The target is an ATP-binding protein from Chloroflexota.

Target sequence: MKSLTLRYSGATVRDLNDIREFLESAILNLGGDENIAGDLVLAANEAVTNSLLHGYGDQPGAVSLCVETEGEDLLVRLLDSAPPFDPTTVPPPDINRPLEERPLGGLGVHMMRQLTDELVYRATDDNRNELTFIKRGVLSPVQ

Starting nanobody, numbered sequentially along the chain: EVQLVESGGGVVQPGGSLRLSCVASRIDISSDEVAWYRQTPGNQRDWLATISSDDDAAYADSVKGRFTVSRDNAKNTVYLQMNSLRPEDTALYYCRDLDDDYWGQGTLVTVSS

Predicted structure:
Amino acid sequence: MKSLTLRYSGATVRDLNDIREFLESAILNLGGDENIAGDLVLAANEAVTNSLLHGYGDQPGAVSLCVETEGEDLLVRLLDSAPPFDPTTVPPPDINRPLEERPLGGLGVHMMRQLTDELVYRATDDNRNELTFIKRGVLSPVQ
Amino acid sequence: EVQLVESGGGVVQPGGSLRLSCVASRIDISSDEVAWYRQTPGNQRDWLATISSDDDAAYADSVKGRFTVSRDNAKNTVYLQMNSLRPEDTALYYCRDLDDDYWGQGTLVTVSS
Repeated sequence: MKSLTLRYSGATVRDLNDIREFLESAILNLGGDENIAGDLVLAANEAVTNSLLHGYGDQPGAVSLCVETEGEDLLVRLLDSAPPFDPTTVPPPDINRPLEERPLGGLGVHMMRQLTDELVYRATDDNRNELTFIKRGVLSPVQ
Repeated sequence: EVQLVESGGGVVQPGGSLRLSCVASRIDISSDEVAWYRQTPGNQRDWLATISSDDDAAYADSVKGRFTVSRDNAKNTVYLQMNSLRPEDTALYYCRDLDDDYWGQGTLVTVSS
């Protein structure tokens, strides 16, 4: 098992570019290809943006990102200390509504599900949100 | 008291190289993730590179291919090798132990012609 971590005690939207660069570099270094990196970065970026803009209400907030390998699987874990919110409970968007009438965030969670094989939420023992993005069977067997 | 001490900064011409060291005392960083950041006046600290306990690394786009992070666990030290330095690399450079959230005091790098 391998992992790489980026941690902020007070992240803001100004950190999003560095977060995307970290995720891409870590995913590629740990054996993901460019397509896997693109999917996971896009999914994780949406989740981090929601944490920073909606979870923390434009105040700096703690964010931790970890890219991990688990067998042939590649995982991205996002931890934040924002109020509890489980995005996996968000219903699919109503595609019959005009785009400007759809609730914010619904399209983002739908995209997270589309770009990953599994999306797992956990409230940690110390009251953090943990959201895990999983791509299964994307790594070469360990040599 | 736990300390991380950066060293190796200095004045160098564009295209030059420097190696920064981050030496830990009263804490063992051999199993820790360690990151390098830099800061210019009036700005927040920018992430540059992270090295894992297994020597895997990630880099910011601005330094990829030019900077290399490494460690020597026998010396309780993490290095940042900086090659092909540019004037925009002029900054105060910090190491950070991510496991226990300690910062060093920084070492200054000046790249000027």

Every structure and outcome here is a computed prediction, and none has been checked at the bench.

In round one, the sequence containing I51L/D56G is predicted to bind the target more loosely than the starting design, our first template. Both edits lie in the nanobody's CDR2 loop. I51 only grazes the target's L4, while D56 forms a salt bridge with the target's K2 and rests against L4 and L30. The variant cannot be placed reliably on the target. Glycine has no side chain to make those contacts, but with two edits at once, neither can take the blame alone.

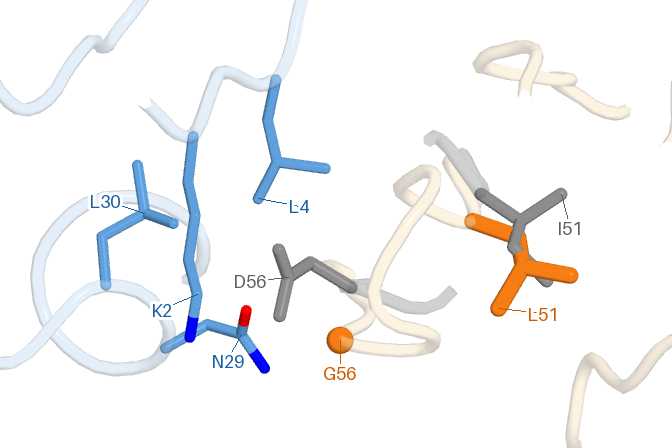
I51L/D56G near the target's K2, L4, N29 and L30, with old side chains in gray, new ones in orange and target residues in blue. Here and below, any dashes link polar atoms that lie close in one sampled model; the text goes by what most predictions agree on, which may be fewer bonds.

Against the target, D56G by itself makes for a much worse binder in the prediction. Again no dependable binding position emerges, which suggests that this template relies on the aspartate's contacts or on the loop shape it supports. Why the edit does less harm alongside I51L is not apparent from the contacts.

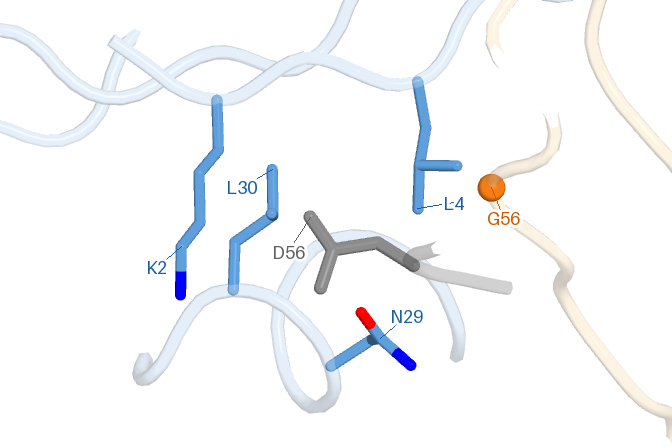
D56G with the target's K2, L4, N29 and L30.

Next, A58S is expected to weaken the complex greatly. The nanobody's A58, also in CDR2, nestles against F22, S25 and A26 on a target helix. Serine adds just a hydroxyl, yet the binding arrangement becomes uncertain. A likely reason is that a polar group pressed against this mostly greasy patch gives up water without finding a good hydrogen-bond partner.

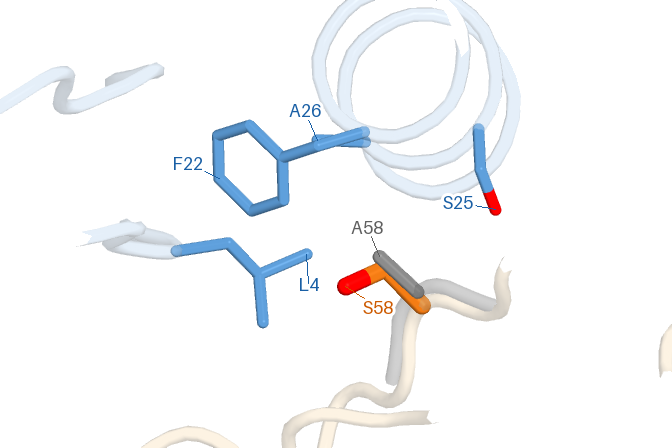
A58S, overlaid on the template's pose, with the target's L4, F22, S25 and A26.

The A57N/D99E variant's predicted affinity drops sharply. In the template, A57 in CDR2 hydrogen-bonds through its backbone to the target's N29, and D99 in CDR3 just brushes the target's R7. Both replacements are larger, and the variant has no trustworthy placement. Either could be responsible, though asparagine's different backbone preferences might disturb the bond to N29.

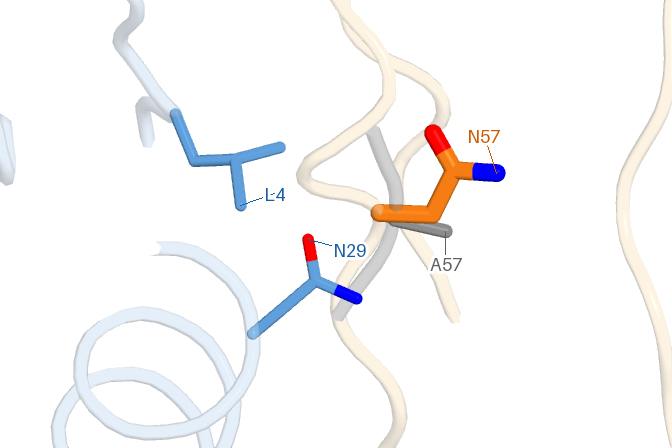
A57N, overlaid on the template's pose, beside the target's L4 and N29.

There is reason to expect that I51N makes binding much weaker. The modelled complex becomes unreliable, and losing I51's faint contact with the target's L4 hardly explains that. Isoleucine at this position commonly faces into a nanobody's core, so a polar replacement may unsettle the base of CDR2.

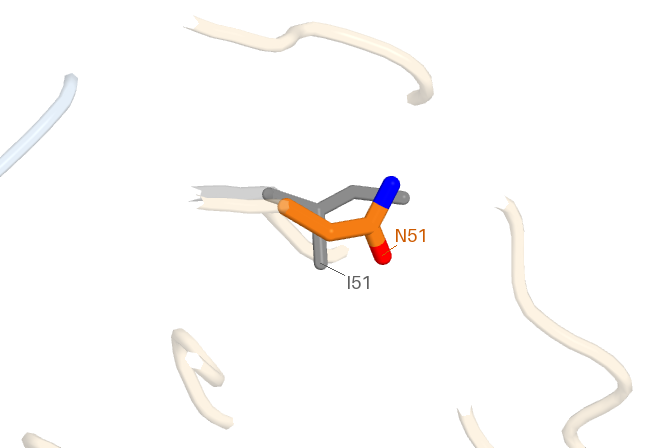
I51N, overlaid on the template's pose, with no target residue near enough to be drawn.

Next to the template, the S52N variant is predicted to bind better. S52 in CDR2 leans on the target's L4. Asparagine keeps that contact and adds a hydrogen bond to the backbone of the target's S3. These target residues lie in a strand, whose exposed backbone offers partners that an amide can plausibly reach where the shorter serine falls short. S52N joins the template.

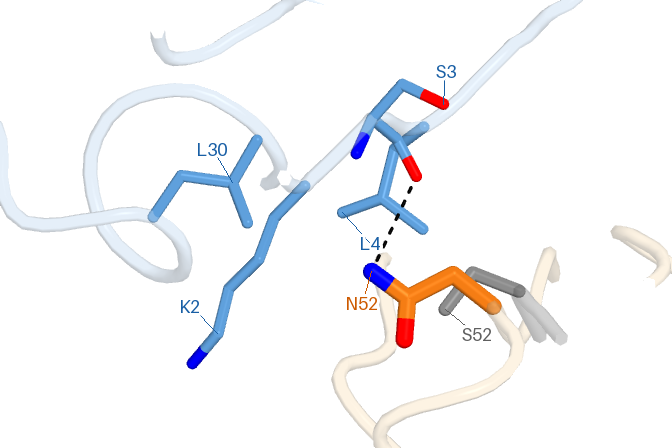
S52N with the target's K2, S3, L4 and L30.

In round seven, the sequence containing E33Q/A58F is predicted to bind far more loosely. E33, in CDR1, hydrogen-bonds to the target's S3 and T5, including the T5 backbone, and lies against L4 and T5. Glutamine removes its charge, while phenylalanine puts a large ring where A58 fits against the target helix. The variant finds no convincing fit. Crowding at 58 is a reasonable suspect, but this pair does not isolate it.

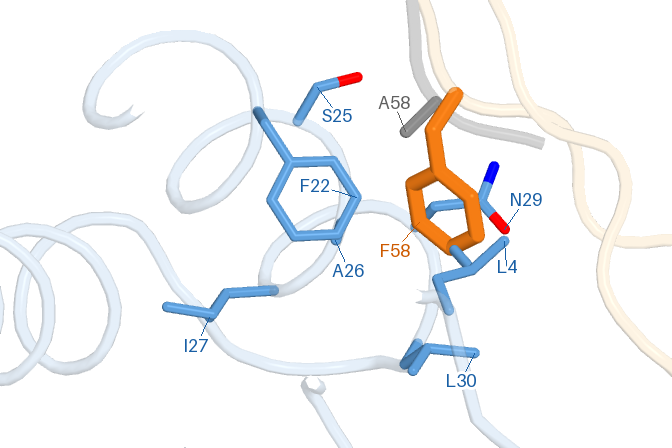
A58F, overlaid on the template's pose, among target residues including F22, S25, A26 and L30.

D54R makes for a worse binder, by the prediction. The nanobody's D54, in CDR2, is in only marginal contact with the target's K2, and arginine lies more fully against it. That extra contact brings two positive charges together where there had been an opposite pair, which probably outweighs any gain in packing.

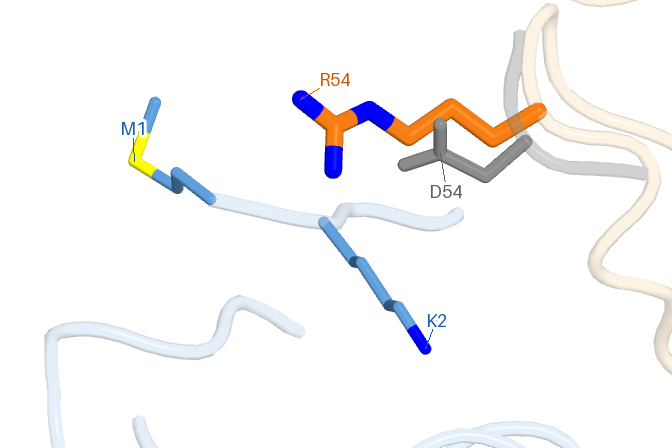
D54R beside the target's M1 and K2.

D56G, now tried on the template carrying N52, is expected to strengthen the complex. The aspartate's salt bridge with the target's K2 goes, as does its packing against K2 and L30, and glycine merely skims L4 and N29. The contacts alone don't explain a gain, especially since the same edit did so badly in round two. Perhaps, with N52 holding the target strand, the loop can spare the salt bridge and benefit from glycine's freedom to turn. An edit's value can depend on its neighbours, and this time D56G is carried forward.

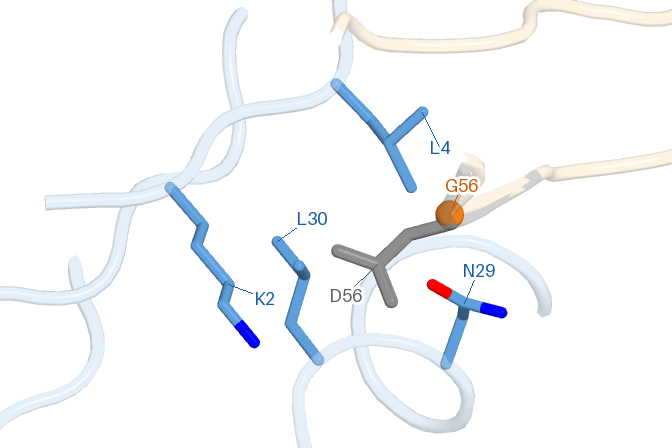
D56G and the nearby target residues K2, L4, N29 and L30.

The E33S/N52Q variant's computed affinity falls steeply. Both edits alter side chains that hydrogen-bond to the target strand: E33 at S3 and T5, and N52 at the S3 backbone. Serine is shorter than glutamate and glutamine is longer than asparagine, and no reliable complex results. Hydrogen bonds are sensitive to distance, so either change in reach could be the cause.

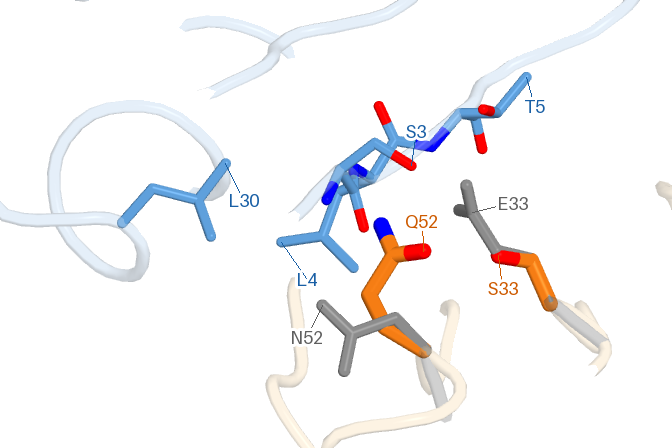
E33S/N52Q, overlaid on the template's pose, with the target's S3, L4, T5 and L30.

There is reason to expect that A57T makes binding weaker. Threonine preserves the backbone hydrogen bond to the target's N29, but elsewhere the nanobody's E33 loses its bond to the target's S3. The branched side chain may shift the way the nanobody sits, with the cost showing up in another loop.

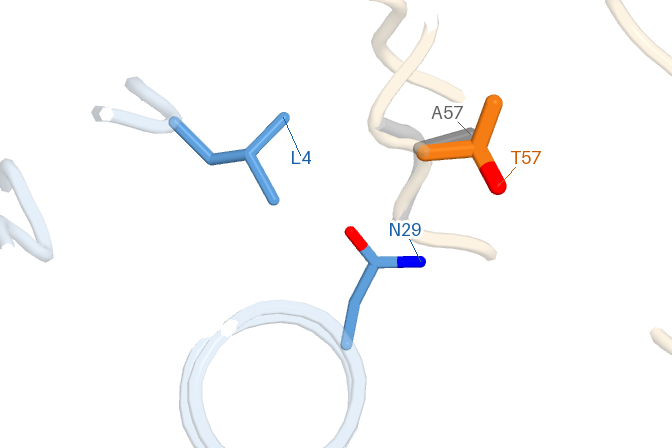
A57T beside the target's L4 and N29.

Compared with the template, the Y59R variant is predicted to bind far worse. Y59, at the end of CDR2, hydrogen-bonds to the target's S25 through its backbone. Arginine could in principle do the same, yet the variant's position on the target is left in doubt. The contacts give no direct explanation, though the aromatic ring may help hold this stretch of the nanobody in shape.

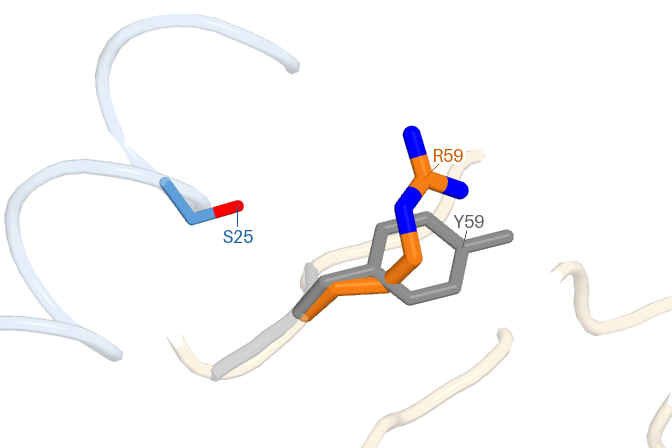
Y59R, overlaid on the template's pose, with the target's S25.

In round thirteen, the sequence containing E33A is expected to bind much more loosely. Alanine cannot make the glutamate's side-chain hydrogen bonds to the target's S3 and T5, and it offers less surface to L4 and T5. No credible binding position remains. As a lone edit, this is good evidence that the nanobody's position 33 matters, probably as a polar link to the strand.

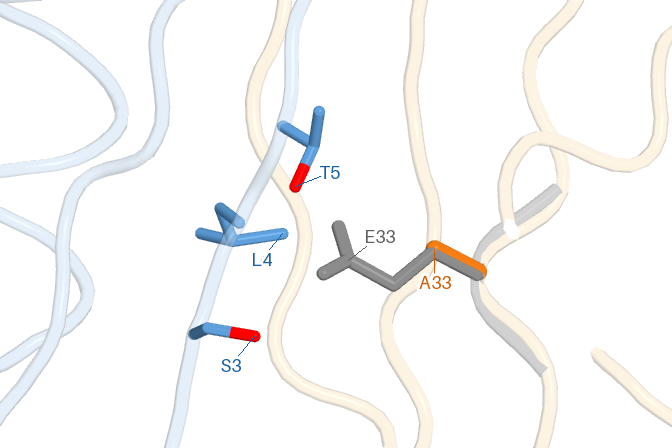
E33A, overlaid on the template's pose, with the target's S3, L4 and T5.

E33N/L98N makes for a better predicted binder. In place of E33's bonds, N33 hydrogen-bonds to the backbone of both S3 and T5 on the target, and it still lies against L4 and T5. In CDR3, L98 had rested on T5 and made a backbone hydrogen bond to the target's R7. N98 keeps that bond, adds others to the side chain and backbone of T5, and settles against R7. The nanobody's D101 also gains contact and a salt bridge with R7.

An amide can both donate and accept hydrogen bonds, which seems well suited to this strand. The gain can't be divided between the two edits, and both enter the template.

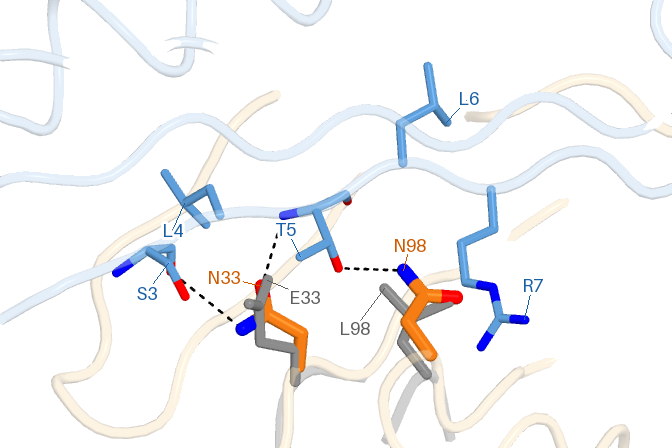
E33N/L98N along the target's S3, L4, T5, L6 and R7.

T50Y/A57L is expected to weaken the complex severely. The nanobody's T50, at the start of CDR2, touches the target's L4 and hydrogen-bonds to the T5 backbone, while A57 holds the backbone bond to N29. Both edits add considerable bulk, and the variant cannot be placed with any certainty. Tyrosine may be too large for the spot beside the strand, or leucine may repeat the trouble seen with threonine at 57.

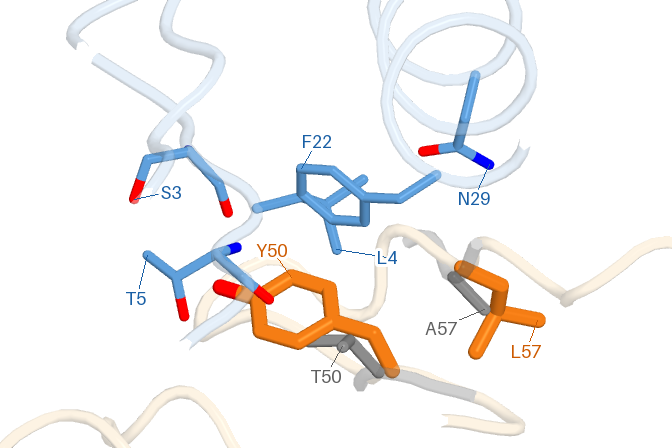
T50Y/A57L, overlaid on the template's pose, with the target's S3, L4, T5, F22 and N29.

The Y59F variant's predicted affinity is about the same as the template's. Phenylalanine retains the backbone hydrogen bond to the target's S25. Set beside Y59R, this suggests that the ring is useful and its hydroxyl dispensable. With nothing gained, the template keeps tyrosine.

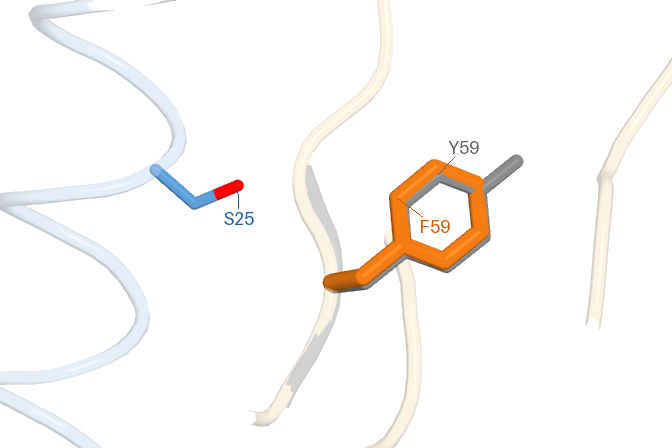
Y59F beside the target's S25.

There is reason to expect that A57T/D101G makes binding far weaker. A57 supplies the backbone bond to the target's N29, and D101 in CDR3 lies against the target's R7 and pairs with its charge. Glycine cannot keep that salt bridge, and the modelled arrangement becomes doubtful. A57T alone was less damaging, which hints that losing D101 adds to the harm, although that comparison comes from an earlier template.

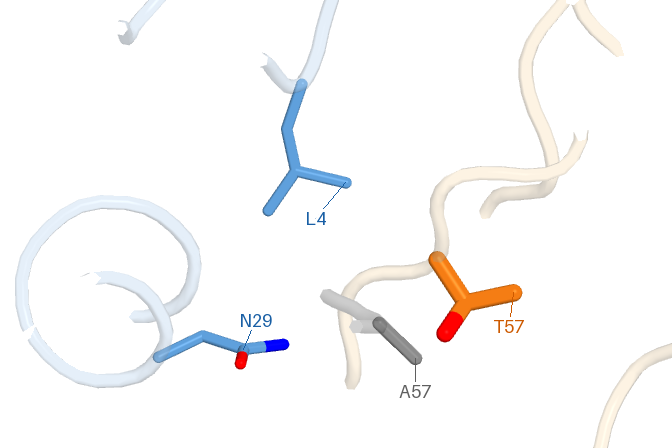
A57T, overlaid on the template's pose, beside the target's L4 and N29.

Next to the template, the G56A variant is predicted to bind worse. Like glycine, alanine only glances off the target's L4 and N29, and it adds an equally faint touch on L30. Such small differences don't account for the loss. It does fit the idea that, once N52 is present, CDR2 prefers a backbone shape that glycine adopts most easily. G56 stays.

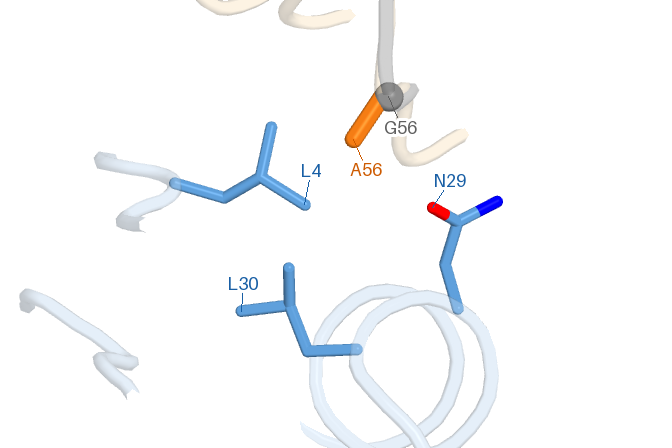
G56A with the target's L4, N29 and L30.

The best design carries E33N/S52N/D56G/L98N. It is predicted to bind far better than the starting nanobody, and its interface is modelled with confidence.

Final sequence: EVQLVESGGGVVQPGGSLRLSCVASRIDISSDNVAWYRQTPGNQRDWLATINSDDGAAYADSVKGRFTVSRDNAKNTVYLQMNSLRPEDTALYYCRDNDDDYWGQGTLVTVSS

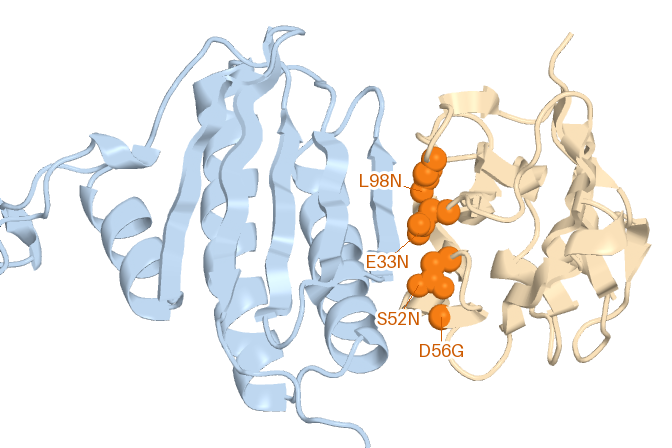
The whole final complex, with the target in pale blue, the nanobody in pale orange and the side chains that differ from the start as orange spheres.

The predictions favor a binder that lines the target's strand from S3 to R7 with hydrogen bonds, many of them to the backbone. Compact polar side chains do this work: the nanobody's N33, T50, N52 and N98, with N33 and N98 supported only as a pair. The nanobody's Y37 and R96 also bond to the backbone of R7, and an acidic residue at 101 complements that arginine's charge. In the framework, W47 covers the target's L6 and F22, though no round tests it.

Along the target's helix, the predictions favor small side chains and backbone contacts. That means alanine at the nanobody's 57, by N29, and at 58, against F22, S25 and A26, followed by tyrosine or phenylalanine at 59, by S25. Glycine is preferred at 56, but only with N52 already in place.

They argue against trimming position 33 to alanine, putting a polar side chain at 51 or 58, adding bulk at 57, swapping the ring at 59 for arginine, or facing the target's K2 with a positive charge at 54.